# Mutating a minibinder against a protease inhibitor I42 family protein

The binder covers a surface of a protease inhibitor I42 family protein made mostly of loops and strands. It is rich in prolines and aromatic rings, and it has backbone groups available for hydrogen bonding. The 75-residue minibinder meets it with its second and third helices. All structures and binding effects described here come from computation, and none has been measured in a laboratory.

Target sequence: MRRFLCCCIAAFGLSPNCWADKVLTQLEHQKTVVLKPKESLTVKLPTNPSTGYLWFLESSDTQADTLQLTQDWKFIPRDKNQRQPIGDTTWRFTAKQAGEVTLRFIYRKPWQGPEIEPLDIREYRLVVSEQG

Starting binder sequence: SEIEELRRLLEEVEELIRELEEVSERFRPVLRELSDFVQSVRRRPPSENLEENLFSLRAIRRALREVGEYYAAQQ

Folding the sequences together gives this model.
């Protein structure tokens, strides 16, 4: 199994970061990501719900013409047998028309007022281009 | 109406809190904080901070459902 087999055949389509189903995590904070129309994007952010902190997508930048939210907030545990309820909060989007969108996610307790500073913030600049 | 939605959300969240308490003790401290929030919303006029409360409660309901389903499946 560890044999590499020289998948030279895969040399063609081997552009995982530019392929369909791009994934953004906390590591891509403040990066710019380019999408073609109809490409999918997943944002995946580490979350421990037993702390009371949750990720929220801010609604101030709604770009339904450019980027459509196709799966809202979903928690996916990392380890079914884990002793701690750690996992990832995910969102999925589909690129639509050319344009630019900034997605901003904040990590906070939902019952605290907006004047309380979020514990963490992740932002991504998305550019939808026919050129791709 | 949004006030009617607020009332339904409060009831749903209260039930979800009880359900998660039954399947996991490690959430108890955060569920107590959440219960206190729910009661604070109930004690104020329903129109006060209505949009913010709806946003928060919809997010809380979704999170409790997703986490609760995970822990219920572990039983």
């Amino acid at each position: 199994m560890r044999r590499f087999l020289c998948c030279c055949i895969a040399a063609f389509g081997l552009s995982p970061n530019c392929w369909a189903d791009k994934v953004l995590t906390q590591l891509e904070h403040q990066k710019t990501v380019v999408l073609k129309p109809k490409e999918s994007l997943t944002v995946k952010l580490p979350t421990n719900p037993s702390t009371g902190y949750l990720w929220f997508l801010e609604s101030s930048d709604t770009q339904a013409d450019t980027l459509q939210l196709t799966q809202d907030w979903k928690f996916i545990p990392r380890d079914k047998n884990q002793r701690q309820p750690i996992g990832d909060t995910t969102w999925r989007f589909t690129a639509k028309q050319a344009g630019e969108v900034t997605l901003r996610f904040i990590y906070r307790k939902p019952w605290q007022g907006p004047e309380i500073e979020p514990l963490d913030i992740r932002e991504y600049r998305l550019v939808v281009s026919e050129q791709g | 109406s949004e006030i009617e939605e607020l009332r339904r959300l409060l009831e749903e969240v209260e039930e979800l809190i009880r359900e998660l308490e039954e399947v996991s003790e490690r959430f108890r401290p955060v569920l107590r904080e959440l219960s206190d929030f729910v009661q604070s919303v109930r004690r104020r006029p329903p129109s006060e901070n209505l949009e913010e409360n709806l946003f928060s409660l919809r997010a809380i309901r979704r999170a409790l459902r997703e986490v609760g389903e995970y822990y219920a499946a572990q039983q």

Each step makes one mutation in the binder and is compared with the parent, meaning the best design up to that point.

## Glu52 to Met

Binder Glu52, on helix 3, only grazes target Pro114. What happens when it becomes methionine?

Result: The mutation is predicted to be advantageous and is carried forward. Met52 also just brushes Pro114, so the contacts do not explain the gain. An uncharged side chain may simply sit more comfortably beside a proline ring.

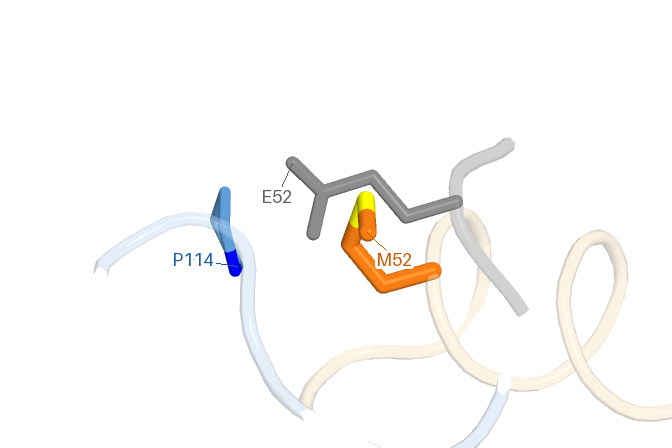
Glu52 to Met beside target Pro114, with the old side chain gray, the new one orange and the target blue. Dashes in these pictures mark polar contacts in a single prediction; the text counts only contacts that most of the models share.

## Ile60 to Trp

On helix 3, binder Ile60 rests against target Pro110 and Trp111. How does tryptophan fare there?

Result: It is expected to reduce affinity, so isoleucine stays. The variant has no reliable bound model, but the bulky indole plausibly fits poorly in the space that isoleucine fills.

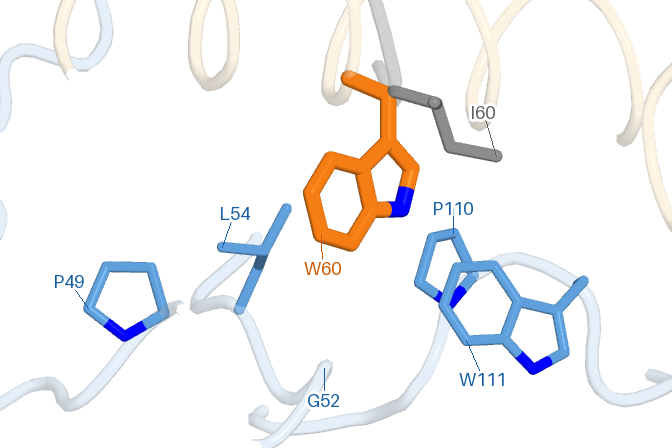
Ile60 to Trp among target Pro49, Gly52, Leu54, Pro110 and Trp111.

## Glu33 to Pro

Binder Glu33, on helix 2, forms a salt bridge with target Lys109, and it both touches and hydrogen-bonds to target Trp111. What does proline do here?

Result: Proline is predicted to be severely damaging, and the parent stands. No dependable binding arrangement emerges. Proline cannot supply glutamate's polar interactions and tends to disrupt helices, and either effect could be responsible.

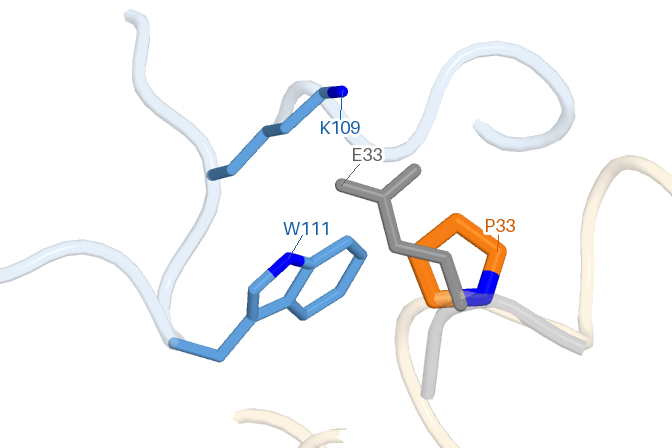
Glu33 to Pro, overlaid on the parent's pose, with target Lys109 and Trp111.

## Ser56 to Phe

From helix 3, binder Ser56 hydrogen-bonds to the backbone of target Pro110. What if it becomes phenylalanine?

Result: Affinity is expected to fall sharply, and the mutation is dropped. The binder's placement becomes uncertain, perhaps because the helix runs too close to the target loop to admit a ring.

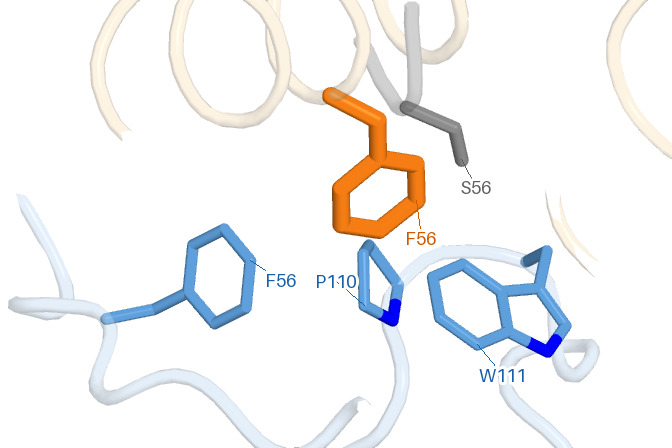
Ser56 to Phe near target Phe56, Pro110 and Trp111.

## Tyr70 to Lys

Late in helix 3, binder Tyr70 lies against target Pro77 and Lys80. How does lysine compare?

Result: It is predicted to be strongly deleterious, so tyrosine remains. No trustworthy complex is obtained. Likely causes are the loss of a flat packing surface and the arrival of a positive charge near target Lys80.

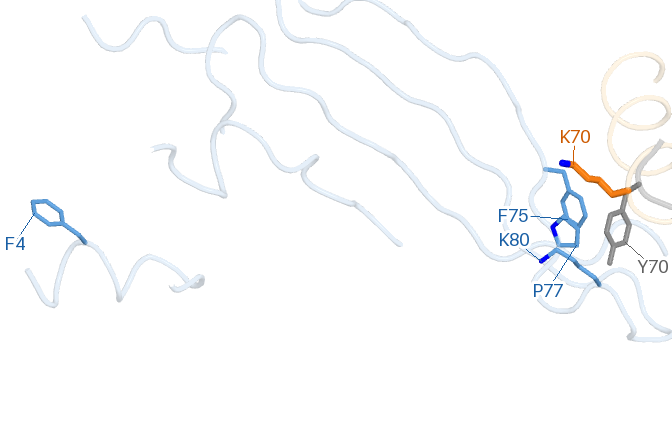
Tyr70 to Lys with target Phe75, Pro77 and Lys80.

## Leu34 to Val

Binder Leu34, on helix 2, contacts target Trp111. What is the effect of the shorter valine?

Result: The mutation is predicted to be neutral and is not adopted. Val34 still reaches Trp111, while contacts elsewhere are both gained and lost. Keeping a hydrophobic group on the indole seems enough to match leucine.

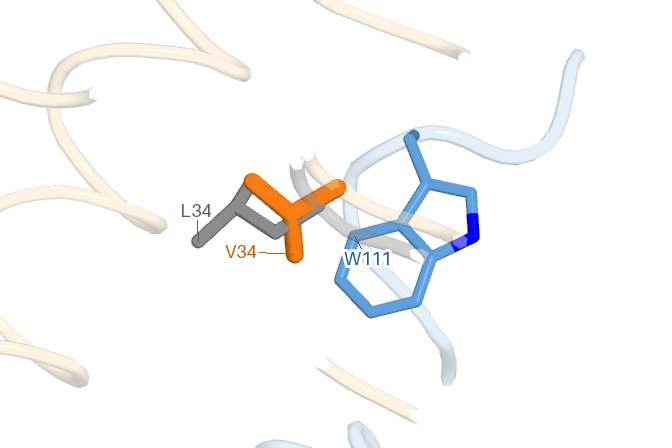
Leu34 to Val beside target Trp111.

## Leu34 to Met

What if the same binder leucine, lying against target Trp111, becomes methionine?

Result: Methionine is expected to enhance affinity and joins the parent. It keeps the Trp111 contact, and among other shifts, binder Ala59 reaches target Pro110 and binder Glu66 reaches target Phe75. Its flexible, unbranched chain may adapt to the indole better than leucine or valine can.

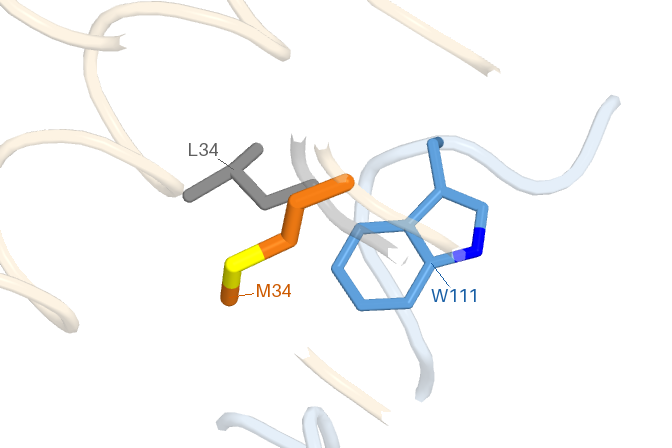
Leu34 to Met beside target Trp111.

## Phe55 to Val

The ring of binder Phe55, on helix 3, meets target Phe56. What follows from a change to valine?

Result: The change is predicted to be damaging and is set aside. Val55 makes no consistent contact with the target, probably because it is too short to span the gap.

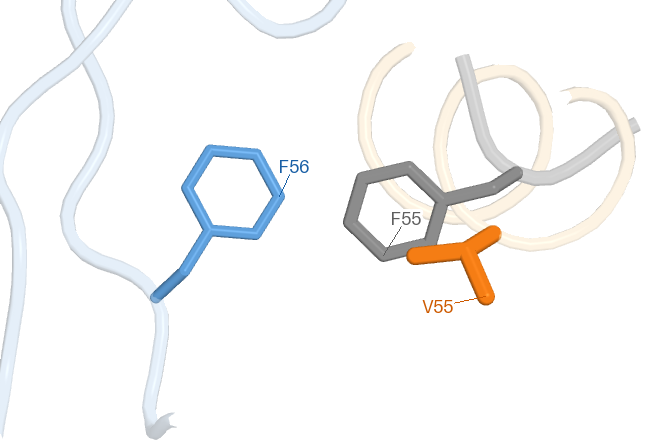
Phe55 to Val with target Phe56.

## Phe55 to Tyr

How does tyrosine do in place of binder Phe55, opposite target Phe56?

Result: A reduction in affinity is expected, and phenylalanine is kept. Tyr55 still touches target Phe56, although binder Tyr71 loses its packing against target Arg83. The local contacts give no clear cause, but the added hydroxyl may be poorly accommodated.

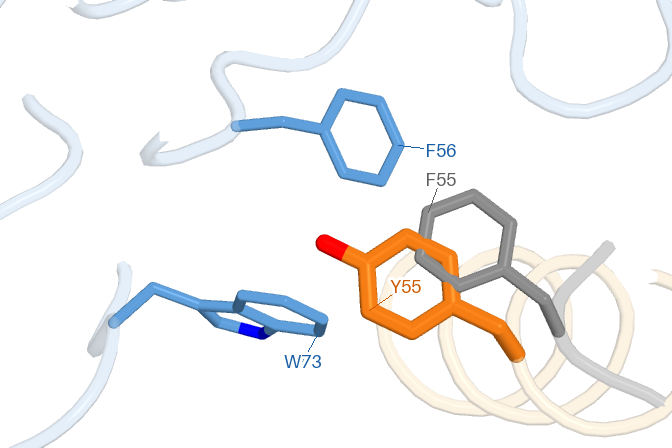
Phe55 to Tyr near target Phe56 and Trp73.

## Arg62 to Gln

Binder Arg62, on helix 3, lies along target Trp73 and hydrogen-bonds to its backbone. What does glutamine change?

Result: Glutamine is predicted to be tolerated, with no gain, so the parent is unchanged. Gln62 keeps the packing but loses the hydrogen bond. A new contact between binder Ser56 and target Pro110 may compensate.

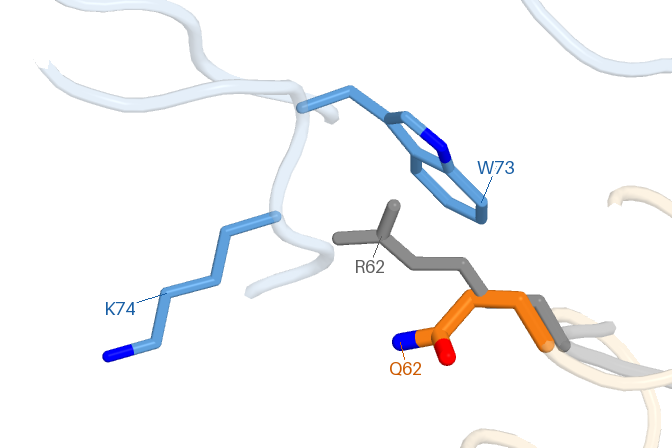
Arg62 to Gln with target Trp73 and Lys74.

## Gln74 to Tyr

At the end of helix 3, binder Gln74 hydrogen-bonds to the backbone of target Lys80 and Gln82. What happens with tyrosine?

Result: This mutation is predicted to be deleterious and is left behind. Tyr74 leans on Gln82 and has a backbone hydrogen bond with it, but the bond to Lys80 is gone. The ring appears to be a poor substitute for an amide that bridges the loop.

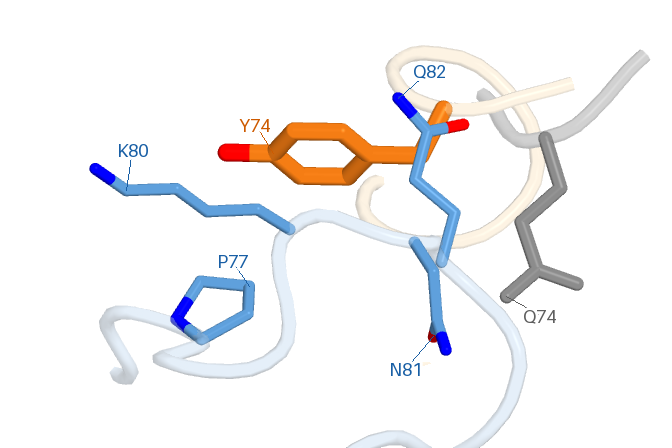
Gln74 to Tyr near target Pro77, Lys80, Asn81 and Gln82.

## Arg62 to Lys

Binder Arg62 still touches target Trp73 and bonds to its backbone. How does lysine perform in that role?

Result: Lysine is predicted to be beneficial, and this variant becomes the parent. Lys62 preserves both interactions, while binder Phe27 gains contact with target Pro49 and Pro85, among other shifts. Unlike glutamine, lysine keeps the charge and the backbone bond, and being slimmer than arginine it may let the helices settle better.

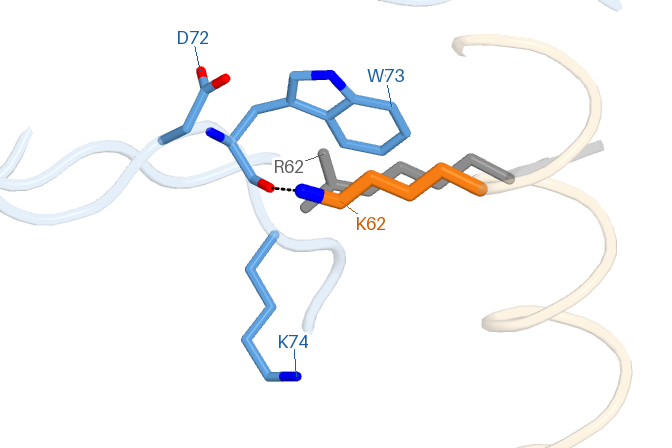
Arg62 to Lys with target Asp72, Trp73 and Lys74.

## Met34 to Glu

Binder Met34 sits against target Trp111. What comes of placing glutamate there?

Result: Glutamate is expected to reduce affinity greatly, so methionine stays. The bound arrangement cannot be modelled with confidence. Since leucine, valine and methionine all fit, the likely problem is burying a negative charge against the indole.

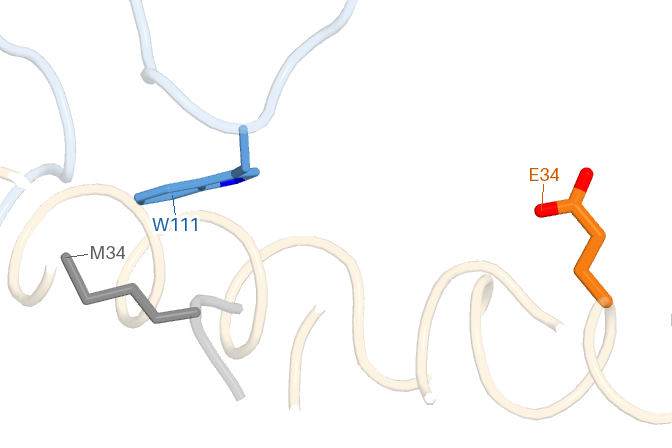
Met34 to Glu, overlaid on the parent's pose, with target Trp111.

## Gln74 to Asn

Binder Gln74 bonds to the target backbone at Lys80 and Gln82. What does asparagine, one carbon shorter, do?

Result: It is predicted to be damaging, and glutamine is retained. Asn74 touches Lys80 but forms neither hydrogen bond. Together with the tyrosine variant, this suggests that both the amide and its reach matter.

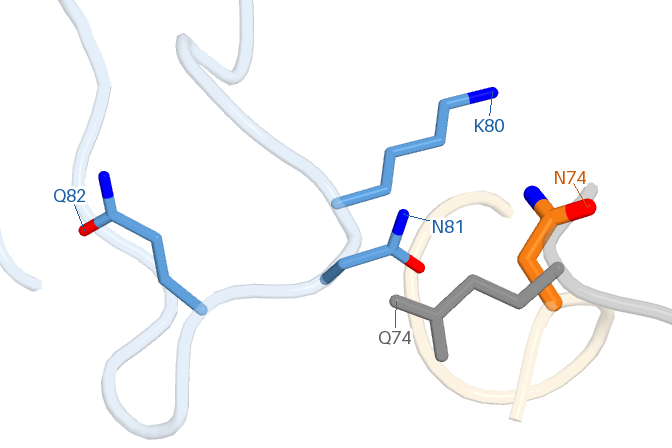
Gln74 to Asn near target Lys80, Asn81 and Gln82.

## Ala59 to Glu

Binder Ala59, on helix 3, touches target Phe56. How does the design respond to glutamate?

Result: Affinity is expected to decline, and alanine remains. Glu59 keeps the Phe56 contact and adds a hydrogen bond to target Trp73. That bond probably does not repay the cost of stripping water from a carboxylate among aromatic rings.

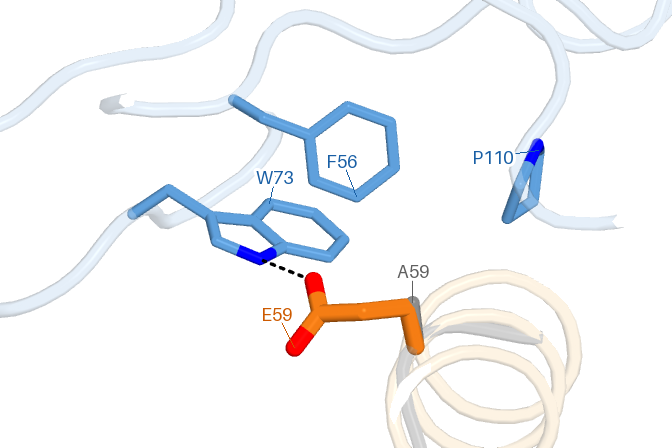
Ala59 to Glu among target Phe56, Trp73 and Pro110.

## Ser56 to Ala

Binder Ser56 hydrogen-bonds to the backbone of target Pro110. What happens when alanine replaces it?

Result: Alanine is predicted to be advantageous and is kept. Ala56 nestles against Pro110, which binder Ala59 now touches as well, though binder Ile60 no longer does. Set beside the phenylalanine variant, this suggests a tight site where a small nonpolar group is worth more than the hydrogen bond.

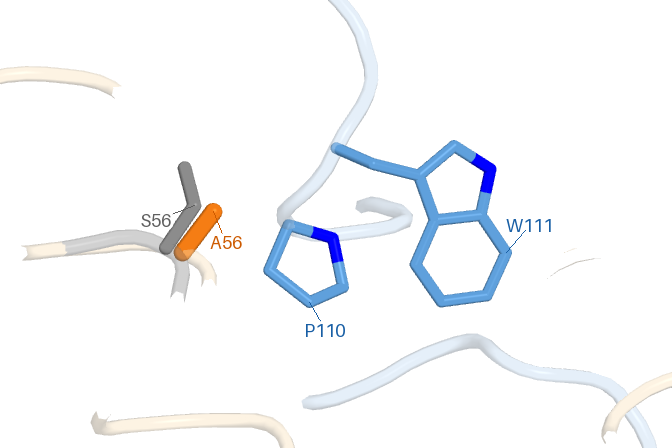
Ser56 to Ala with target Pro110 and Trp111.

## Val30 to Leu

On helix 2, binder Val30 contacts target Ser50, Gly52 and Trp111. What is the effect of leucine?

Result: Leucine is predicted to be deleterious, so valine stays. Leu30 keeps those contacts and adds target Thr51, but binder Arg26 now lies close to target Arg83. The larger side chain may shift the helix enough for these like charges to repel.

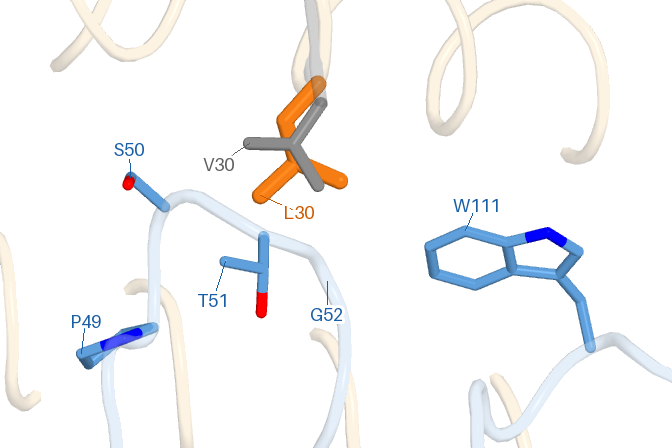
Val30 to Leu among target Pro49, Ser50, Thr51, Gly52 and Trp111.

## Which design ranks highest?

The best design combines Leu34 to Met, Glu52 to Met, Ser56 to Ala and Arg62 to Lys. It is predicted to be far better than the starting design, and its interface is modelled with confidence.

Final binder sequence: SEIEELRRLLEEVEELIRELEEVSERFRPVLREMSDFVQSVRRRPPSENLEMNLFALRAIRKALREVGEYYAAQQ

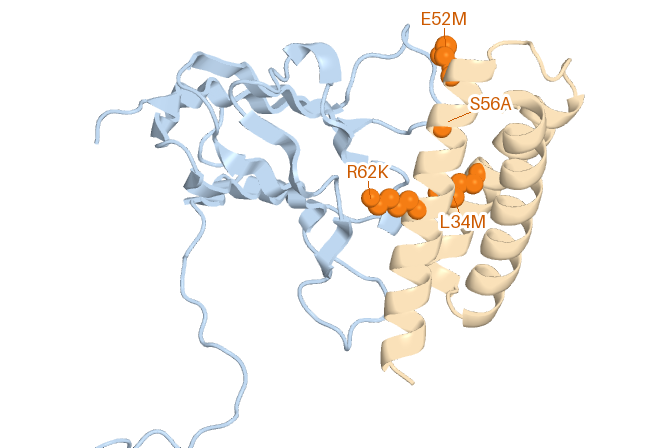
The whole final complex, with the target pale blue, the binder pale orange and the side chains that differ from the start as orange spheres.

## What does this target want from a binder?

Around target Pro110 and Trp111, the predictions favor well-fitted nonpolar side chains: methionine at binder position 34, valine at 30, isoleucine at 60 and alanine at 56. Binder Glu33 complements them by pairing with target Lys109, and binder Met52 rests on target Pro114 in the final model. Opposite target Phe56, the preferred binder residues are phenylalanine at 55 and alanine at 59.

From target Trp73 to Pro85, the predictions favor side chains that reach the backbone: lysine at binder position 62, glutamine at 74, and tyrosine at 70, which also lies against the target's prolines. Binder Phe27, Phe37 and Tyr71 add aromatic packing across the interface, although no step tests them.

The largest predicted penalties come from proline at binder position 33, a negative charge at 34, a bulky ring at 56 and lysine at 70. The predictions also disfavor extra bulk at 30 or 60, glutamate at 59, valine or tyrosine at 55, and asparagine or tyrosine at 74. On this surface, a side chain of suitable size and polarity appears to matter more than an added contact.